Designing a nanobody against an FeS cluster biogenesis protein

How can a binder cover a surface where oily and aromatic side chains lie among acidic and other polar groups? Burying hydrocarbon is favorable, but a polar group that loses its water needs a new partner. This problem arises on the strands and loops of our target, an FeS cluster biogenesis domain-containing protein from Gammaproteobacteria. All structures and outcomes here are computed predictions, plausible but untested by experiment.

The target sequence is: MITISPRAAEQIRFSAKQSNAENMSLRIAAKVAIDESIEYGLGFDEEKEGDLKFTIEGINILIAPSSAEHLHGAHLDFVELEPGNANFIFQNPNDPNYKPPKEDDEQE

The starting binder, a nanobody (VHH), is: QVQLQESGGGLVQPGGSLRLSCAASGFTVGSNKMYWVRQAPEKGLEWVSTINPGGGDTYYKDSVKGRFTVSRDNAKNTLYLQMNSLKPEDAAQYYCAALISVGLFPVAYRGQGTQVTVSS

Structure prediction before any mutation:
Amino acid sequence: MITISPRAAEQIRFSAKQSNAENMSLRIAAKVAIDESIEYGLGFDEEKEGDLKFTIEGINILIAPSSAEHLHGAHLDFVELEPGNANFIFQNPNDPNYKPPKEDDEQE
Amino acid sequence: QVQLQESGGGLVQPGGSLRLSCAASGFTVGSNKMYWVRQAPEKGLEWVSTINPGGGDTYYKDSVKGRFTVSRDNAKNTLYLQMNSLKPEDAAQYYCAALISVGLFPVAYRGQGTQVTVSS
Repeated sequence: MITISPRAAEQIRFSAKQSNAENMSLRIAAKVAIDESIEYGLGFDEEKEGDLKFTIEGINILIAPSSAEHLHGAHLDFVELEPGNANFIFQNPNDPNYKPPKEDDEQE
Repeated sequence: QVQLQESGGGLVQPGGSLRLSCAASGFTVGSNKMYWVRQAPEKGLEWVSTINPGGGDTYYKDSVKGRFTVSRDNAKNTLYLQMNSLKPEDAAQYYCAALISVGLFPVAYRGQGTQVTVSS
């Protein structure tokens, strides 16, 4: 359903140690706004009733049912936007603002 | 909801100038770390410039220092890249990106890009 790159998983584990959250899971949230863009949430949290649970790249993930439909096929990566400073980024086909490298723009 | 829309690309001759704009909504440009990155065909994403929040310290890739200037207009919630003395190697799809805190983590958002072509 959702995927997480190995580099993103390493950073999540590092952040959990820095935040004393190693016994918590990663909550990924998504909401569709009026303009159809996706609003994301990312943080450590405890399981809540009704959460979807996944283990991906060794990371325990929580997704509320309302978020799950907006995260199908999404990829969480950790990439350098500037030298020496990498950051999380979502690559989500459900997000109209996302353009993958090739195939979503069939022509033109 | 975070949106970024780049504009201002086009075709220019070597030595020419362009000003790129990045209209933002769903967050305040002046309160977030903003970037310009670019991607030429069959190449990876390449960092161009950074502007920090608040006082707005700016940083540039060495090859564009002195030719490009990143700035913002908080009243219009818009980021700019003034590109002077353009060279063929500057031709690329240009993207603005925002680093937005979503809970504990900063997450990068970027727009769809605007094409810059440099040819004689």

Residues are numbered sequentially along each chain, not by an antibody scheme. Each candidate is made from the working design, the best so far, and compared with it.

What do F105E and A108E, both in the binder's CDR3 loop, do to binding strength?

Result: Predicted binding decreases. Binder F105 starts against target S15, L42, G43, F44 and F88, while binder A108 touches target L81 and I89 and shares a backbone hydrogen bond with F88. With the glutamates, the binder cannot be placed reliably. Charge probably suits these largely nonpolar surroundings poorly, though neither substitution can be blamed alone.

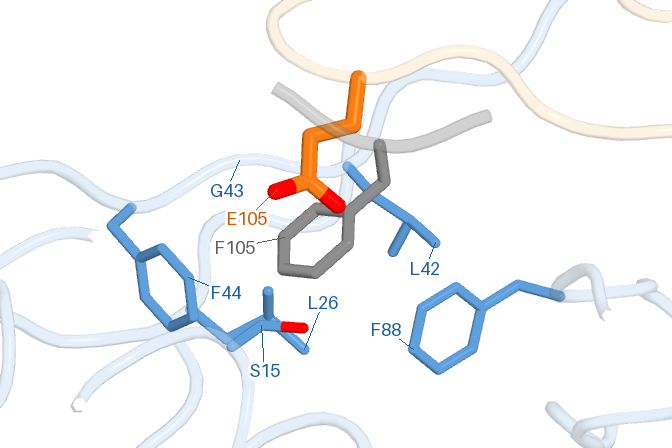
F105E near target L42, F44 and F88, with the old side chain gray, the new one orange and target residues blue. In every panel, a dashed line is a polar contact in that particular model; only those that persist from model to model count as bonds in the text.

Is G30S, in CDR1, an upgrade over the working design?

Result: No, it is predicted to be a sideways move. Neither glycine nor serine keeps steady contact with the target, which may be why the added hydroxyl matters little. Elsewhere, binder Q112 shifts from target K99 to N97. G30 stays.

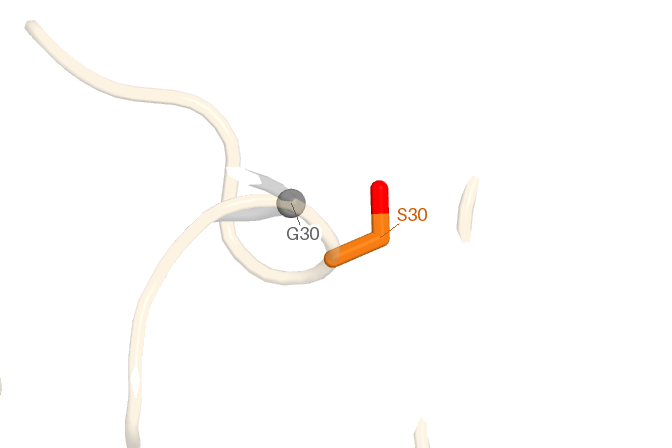
G30S, with no target residue close enough to draw.

Where does Y35R, in CDR1, belong: stronger binder, weaker binder or no change?

Result: Weaker binder, by prediction. The tyrosine rests against target L81 and E82, whereas the arginine candidate has no dependable placement. Arginine might seem a natural partner for that glutamate, but binder K33 already forms a salt bridge with it, and an aromatic ring probably covers the leucine better.

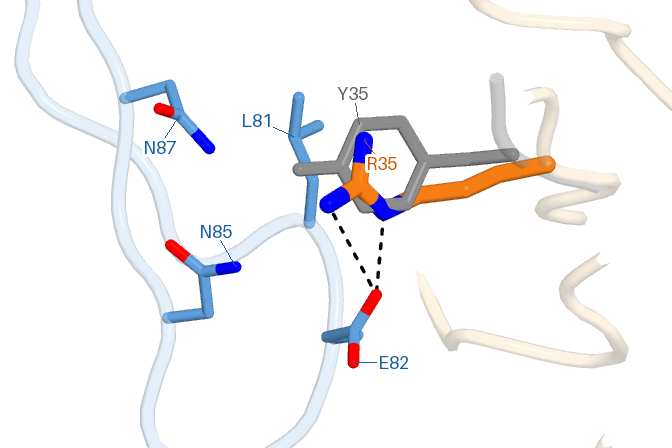
Y35R beside target L81, E82, N85 and N87.

Does combining T50K in CDR2 with V102L in CDR3 make a better binder?

Result: No, it is modelled as a poorer one. Binder T50 hydrogen-bonds to target E82, and binder V102 touches target Y40 while pairing its backbone with that of L42. How the candidate would sit is uncertain. Lysine may forfeit a short hydrogen bond, or leucine may crowd the target strand, but the effects cannot be separated.

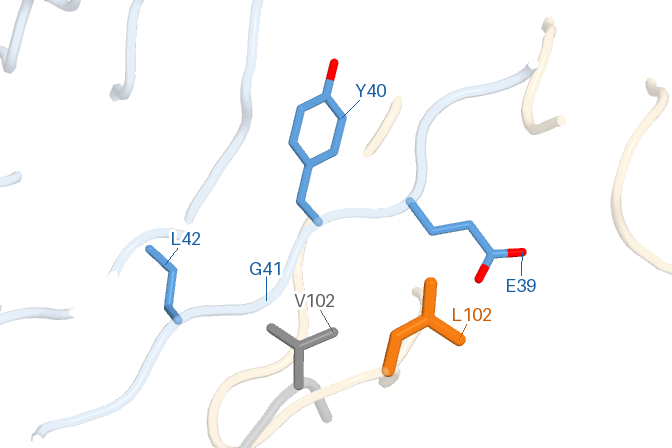
V102L beside target E39, Y40, G41 and L42.

Does binding go down after F105V in CDR3?

Result: Yes, predicted binding goes down. The phenylalanine reaches from target S15, on a helix, to strand residues including L42, F44 and F88. Valine gives no trustworthy arrangement of the complex. It is still hydrophobic, but probably too short to fill the same space.

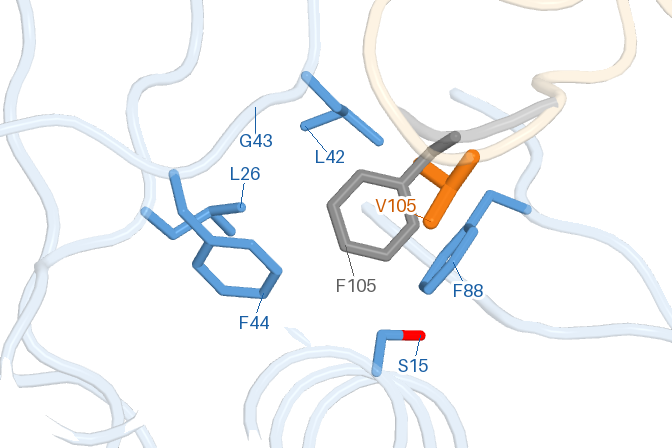
F105V among target S15, L26, L42, F44 and F88.

Should A108N, in CDR3, be a priority when choosing binders to make?

Result: Yes, predicted binding rises greatly. Like alanine, asparagine touches target L81 and I89 and keeps the backbone hydrogen bond to F88. Elsewhere, binder T50 now nestles against target E82, binder F105 loses target G43, and binder Q112 moves from target K99 to N97. The larger side chain may fit more snugly, but no new hydrogen bond appears, and the contacts do not explain so large a gain. A108N enters the working design.

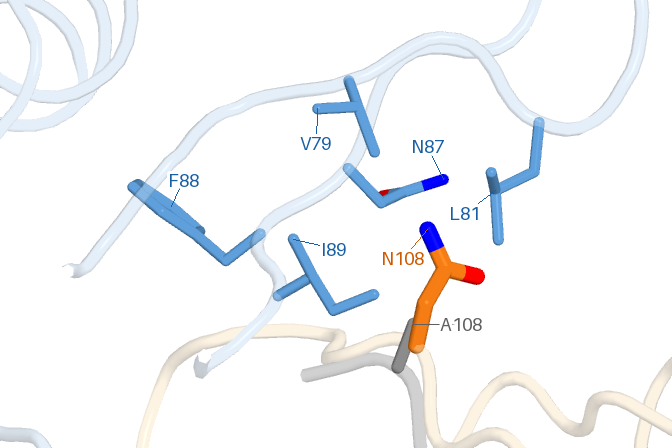
A108N beside target V79, L81, F88 and I89.

What is the impact of V107I, in CDR3, on binding strength?

Result: Computed binding decreases sharply. In the working design, the valine lies against target F88, while isoleucine meets Y40, L42 and F90 instead. Binder Y109 gains a hydrogen bond to the target Y40 backbone and binder Q112 reaches target P96, but binder V102 loses target Y40 and G41. The extra carbon seems to displace the loop, so new contacts need not mean a better fit.

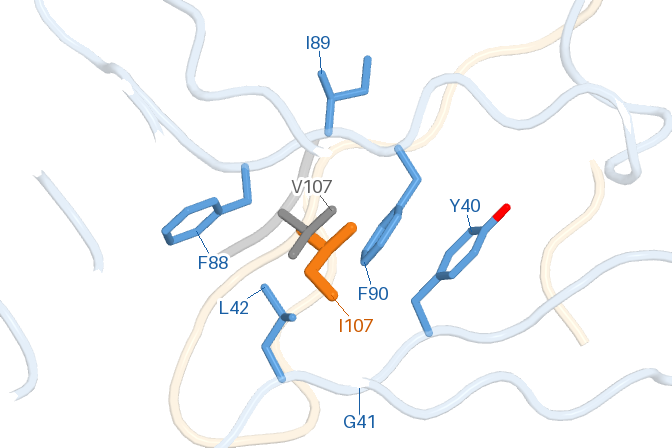
V107I among target Y40, L42, F88 and F90.

Is G55D, in CDR2, an upgrade for binding?

Result: No, predicted binding is about level. Neither residue has a lasting contact with the target, so the new charge probably stays in water. Binder Q3 picks up target N97 while binder Q112 trades N97 for K99, to no evident benefit. The working design keeps G55.

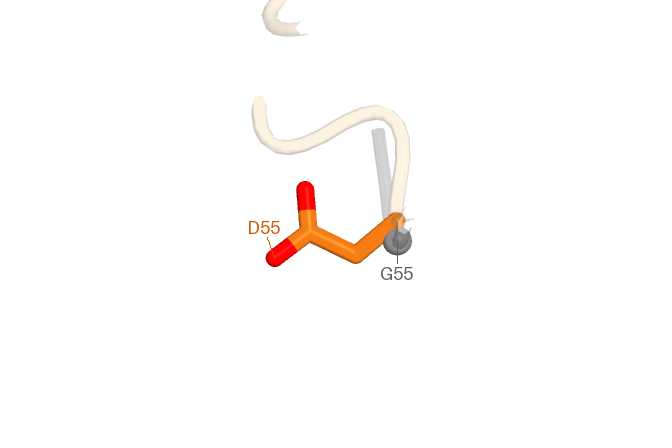
G55D, with no target residue within drawing distance.

Would you class F105M, in CDR3, as stronger, weaker or unchanged?

Result: Much weaker, as modelled. The ring now touches target S15, L26, L42, F44 and F88, and with methionine the binder finds no convincing position. Methionine is long and nonpolar, so its failure alongside valine suggests that this spot needs a broad, rigid aromatic surface.

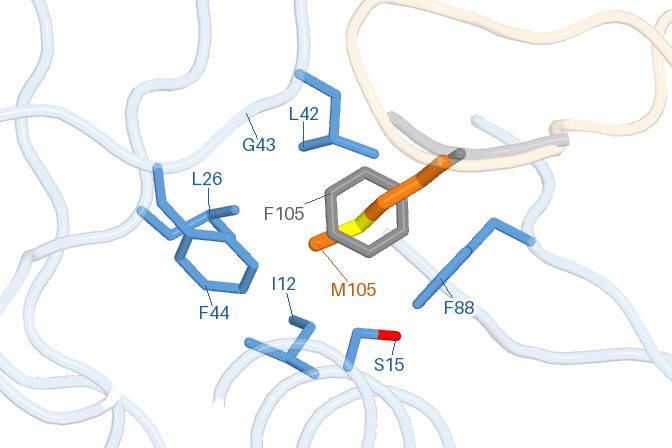
F105M among target I12, S15, L26, L42, F44 and F88.

Is the candidate with L104I, in CDR3, a better binder than the working design?

Result: Yes, it is predicted to be better. Both isomers lean on target F44. Meanwhile, binder Q39 loses target P101, binder Q112 loses target N97, and binder R110 loses its hydrogen bond to the target K99 backbone. These changes do not explain the improvement, though branching nearer the backbone might steady the loop. L104I is carried forward with A108N.

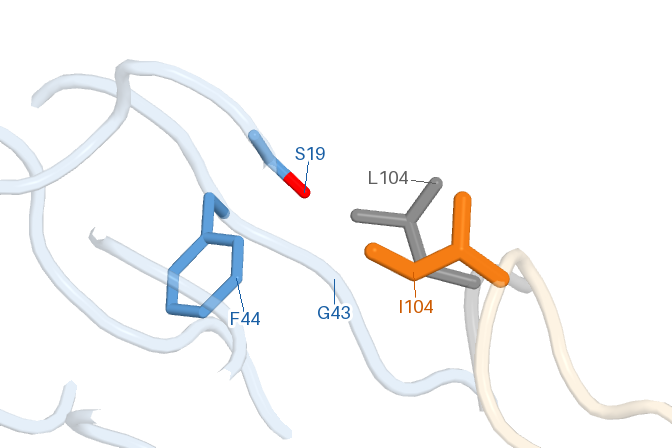
L104I near target S19, G43 and F44.

Does binding fall with Y35I in CDR1 and P106L in CDR3?

Result: Yes, expected binding falls steeply. Binder Y35 covers target L81 and E82, while binder P106 only grazes target N87 and F88. The candidate's position on the target is unresolved. Losing the tyrosine ring, as with Y35R, may hurt, and so may losing proline's backbone restraint, but their shares are unknown.

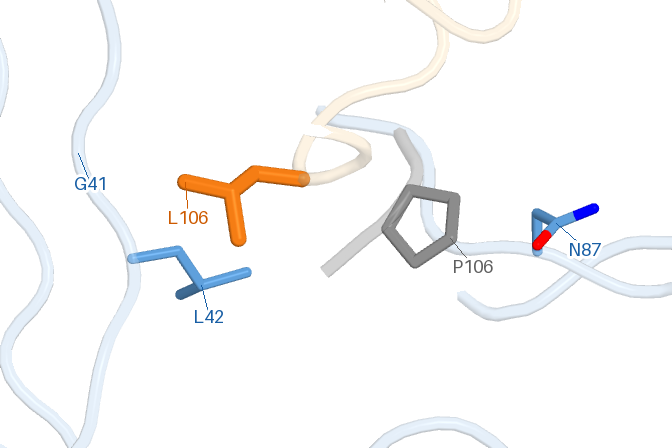
P106L laid onto the earlier design's pose, near target G41, L42 and N87.

Does the CDR3 pair S101P and Y109F deserve priority?

Result: Yes, predicted binding rises. Binder position 101 has no steady target partner before or after, and either ring at binder position 109 rests on target Y40. Proline may stiffen the loop in a useful shape, and removing a hydroxyl may make the ring easier to bury. Neither can take sole credit, and both join the working design.

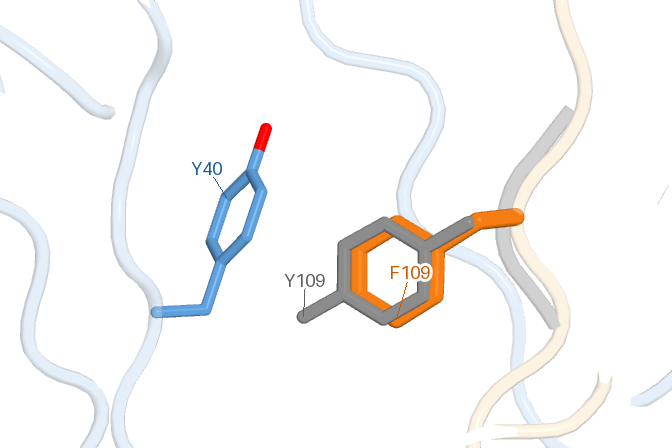
Y109F beside target Y40.

How do G103V and V107Y, both in CDR3, affect binding strength?

Result: Modelled binding decreases greatly. Binder G103 just brushes target L42, and binder V107 now sits against target F88 and F90. No reliable complex emerges for the candidate. Tyrosine may overfill a space where even isoleucine fares badly, while valine may resist a backbone turn that glycine allows.

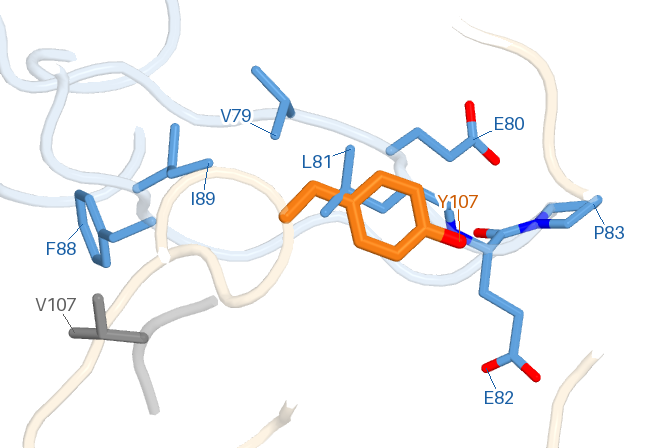
V107Y laid onto the earlier design's pose, near target L81, E82, F88 and I89.

Are F105S and V107L together an upgrade to CDR3?

Result: No, they are a large predicted downgrade. Serine removes the ring that meets target S15, L26, L42, F44 and F88, and leucine enlarges the side chain facing target F88 and F90. The new contacts cannot be assigned with confidence. The outcome agrees with the single substitutions at both positions, without showing which matters more.

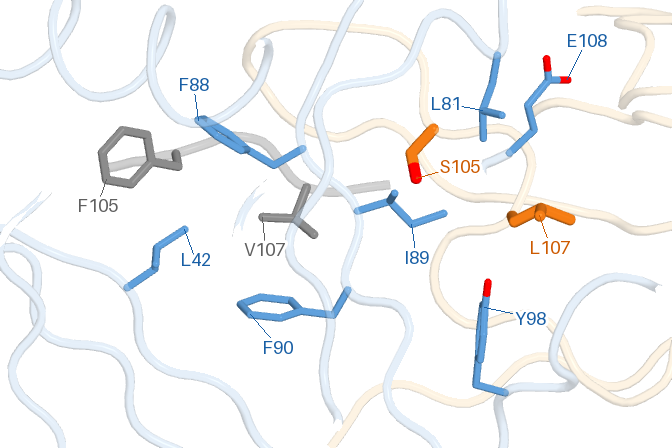
F105S and V107L laid onto the earlier design's pose, near target L42, L81, F88 and F90.

Which bin fits P106E in CDR3: stronger, weaker or no change?

Result: Weaker, according to the prediction. Glutamate skims target N87 and F88 just as proline does, so the contacts offer no explanation. The cost may come from a looser loop, or from bringing negative charge toward an acidic target.

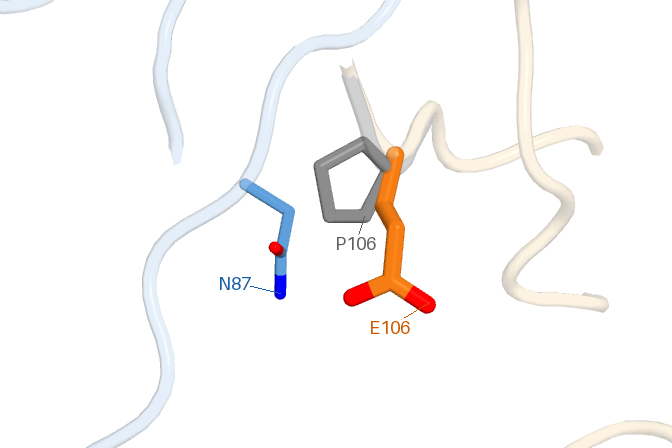
P106E beside target N87.

Do P106D and N108A, both in CDR3, give a better binder?

Result: No, a poorer one is predicted. Aspartate keeps proline's glancing contact with target N87 and F88. Alanine retains target L81 and the backbone hydrogen bond to F88, but loses I89. This fits the earlier preferences for proline and asparagine, although the pair isolates neither effect. The working design stands.

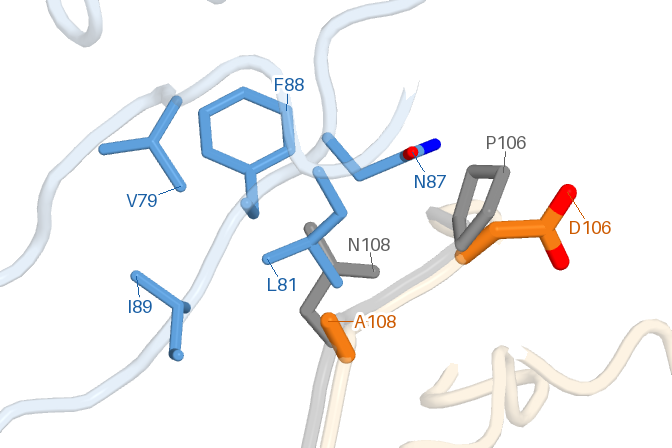
N108A and P106D near target L81, N87, F88 and I89.

The best design overall carries S101P, L104I, A108N and Y109F. It is predicted to bind far better than the start, and its interface is modelled with confidence.

Its sequence is: QVQLQESGGGLVQPGGSLRLSCAASGFTVGSNKMYWVRQAPEKGLEWVSTINPGGGDTYYKDSVKGRFTVSRDNAKNTLYLQMNSLKPEDAAQYYCAALIPVGIFPVNFRGQGTQVTVSS

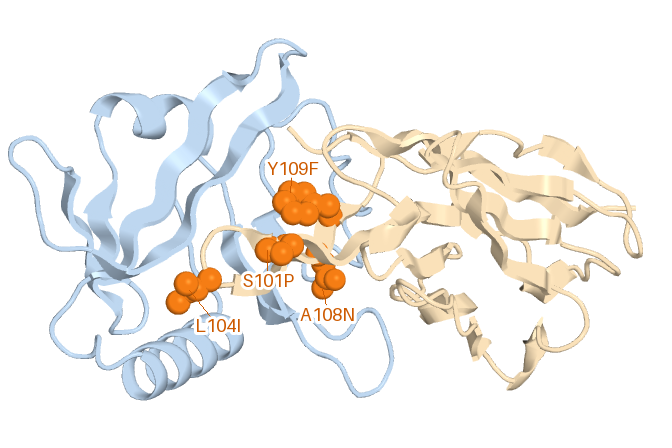
The whole final complex, with the target pale blue, the binder pale orange and side chains that differ from the start as orange spheres.

What, then, does this target want? The predictions favor a closely fitted, mostly hydrophobic CDR3 along its strands. Binder position 105 favors phenylalanine against target L26, L42, F44 and F88, and binder position 107 a compact valine against target F88 and F90. Asparagine is preferred to alanine at binder position 108, beside target L81 and I89, with its backbone bonded to F88. Isoleucine is preferred to leucine at binder position 104, on target F44. Binder P106 is worth keeping, and P101 and F109 are favored as a pair.

Outside CDR3, the favored design holds the target's L81 to P83 loop with the binder's aromatic Y35 and W47, and satisfies target E82 through binder K33 and T50. The predictions argue against giving up the binder's rings at 35 or 105, enlarging 107, or placing acidic side chains at the CDR3 positions tried. Substitutions at binder positions 30 and 55, away from the interface, offer no expected gain.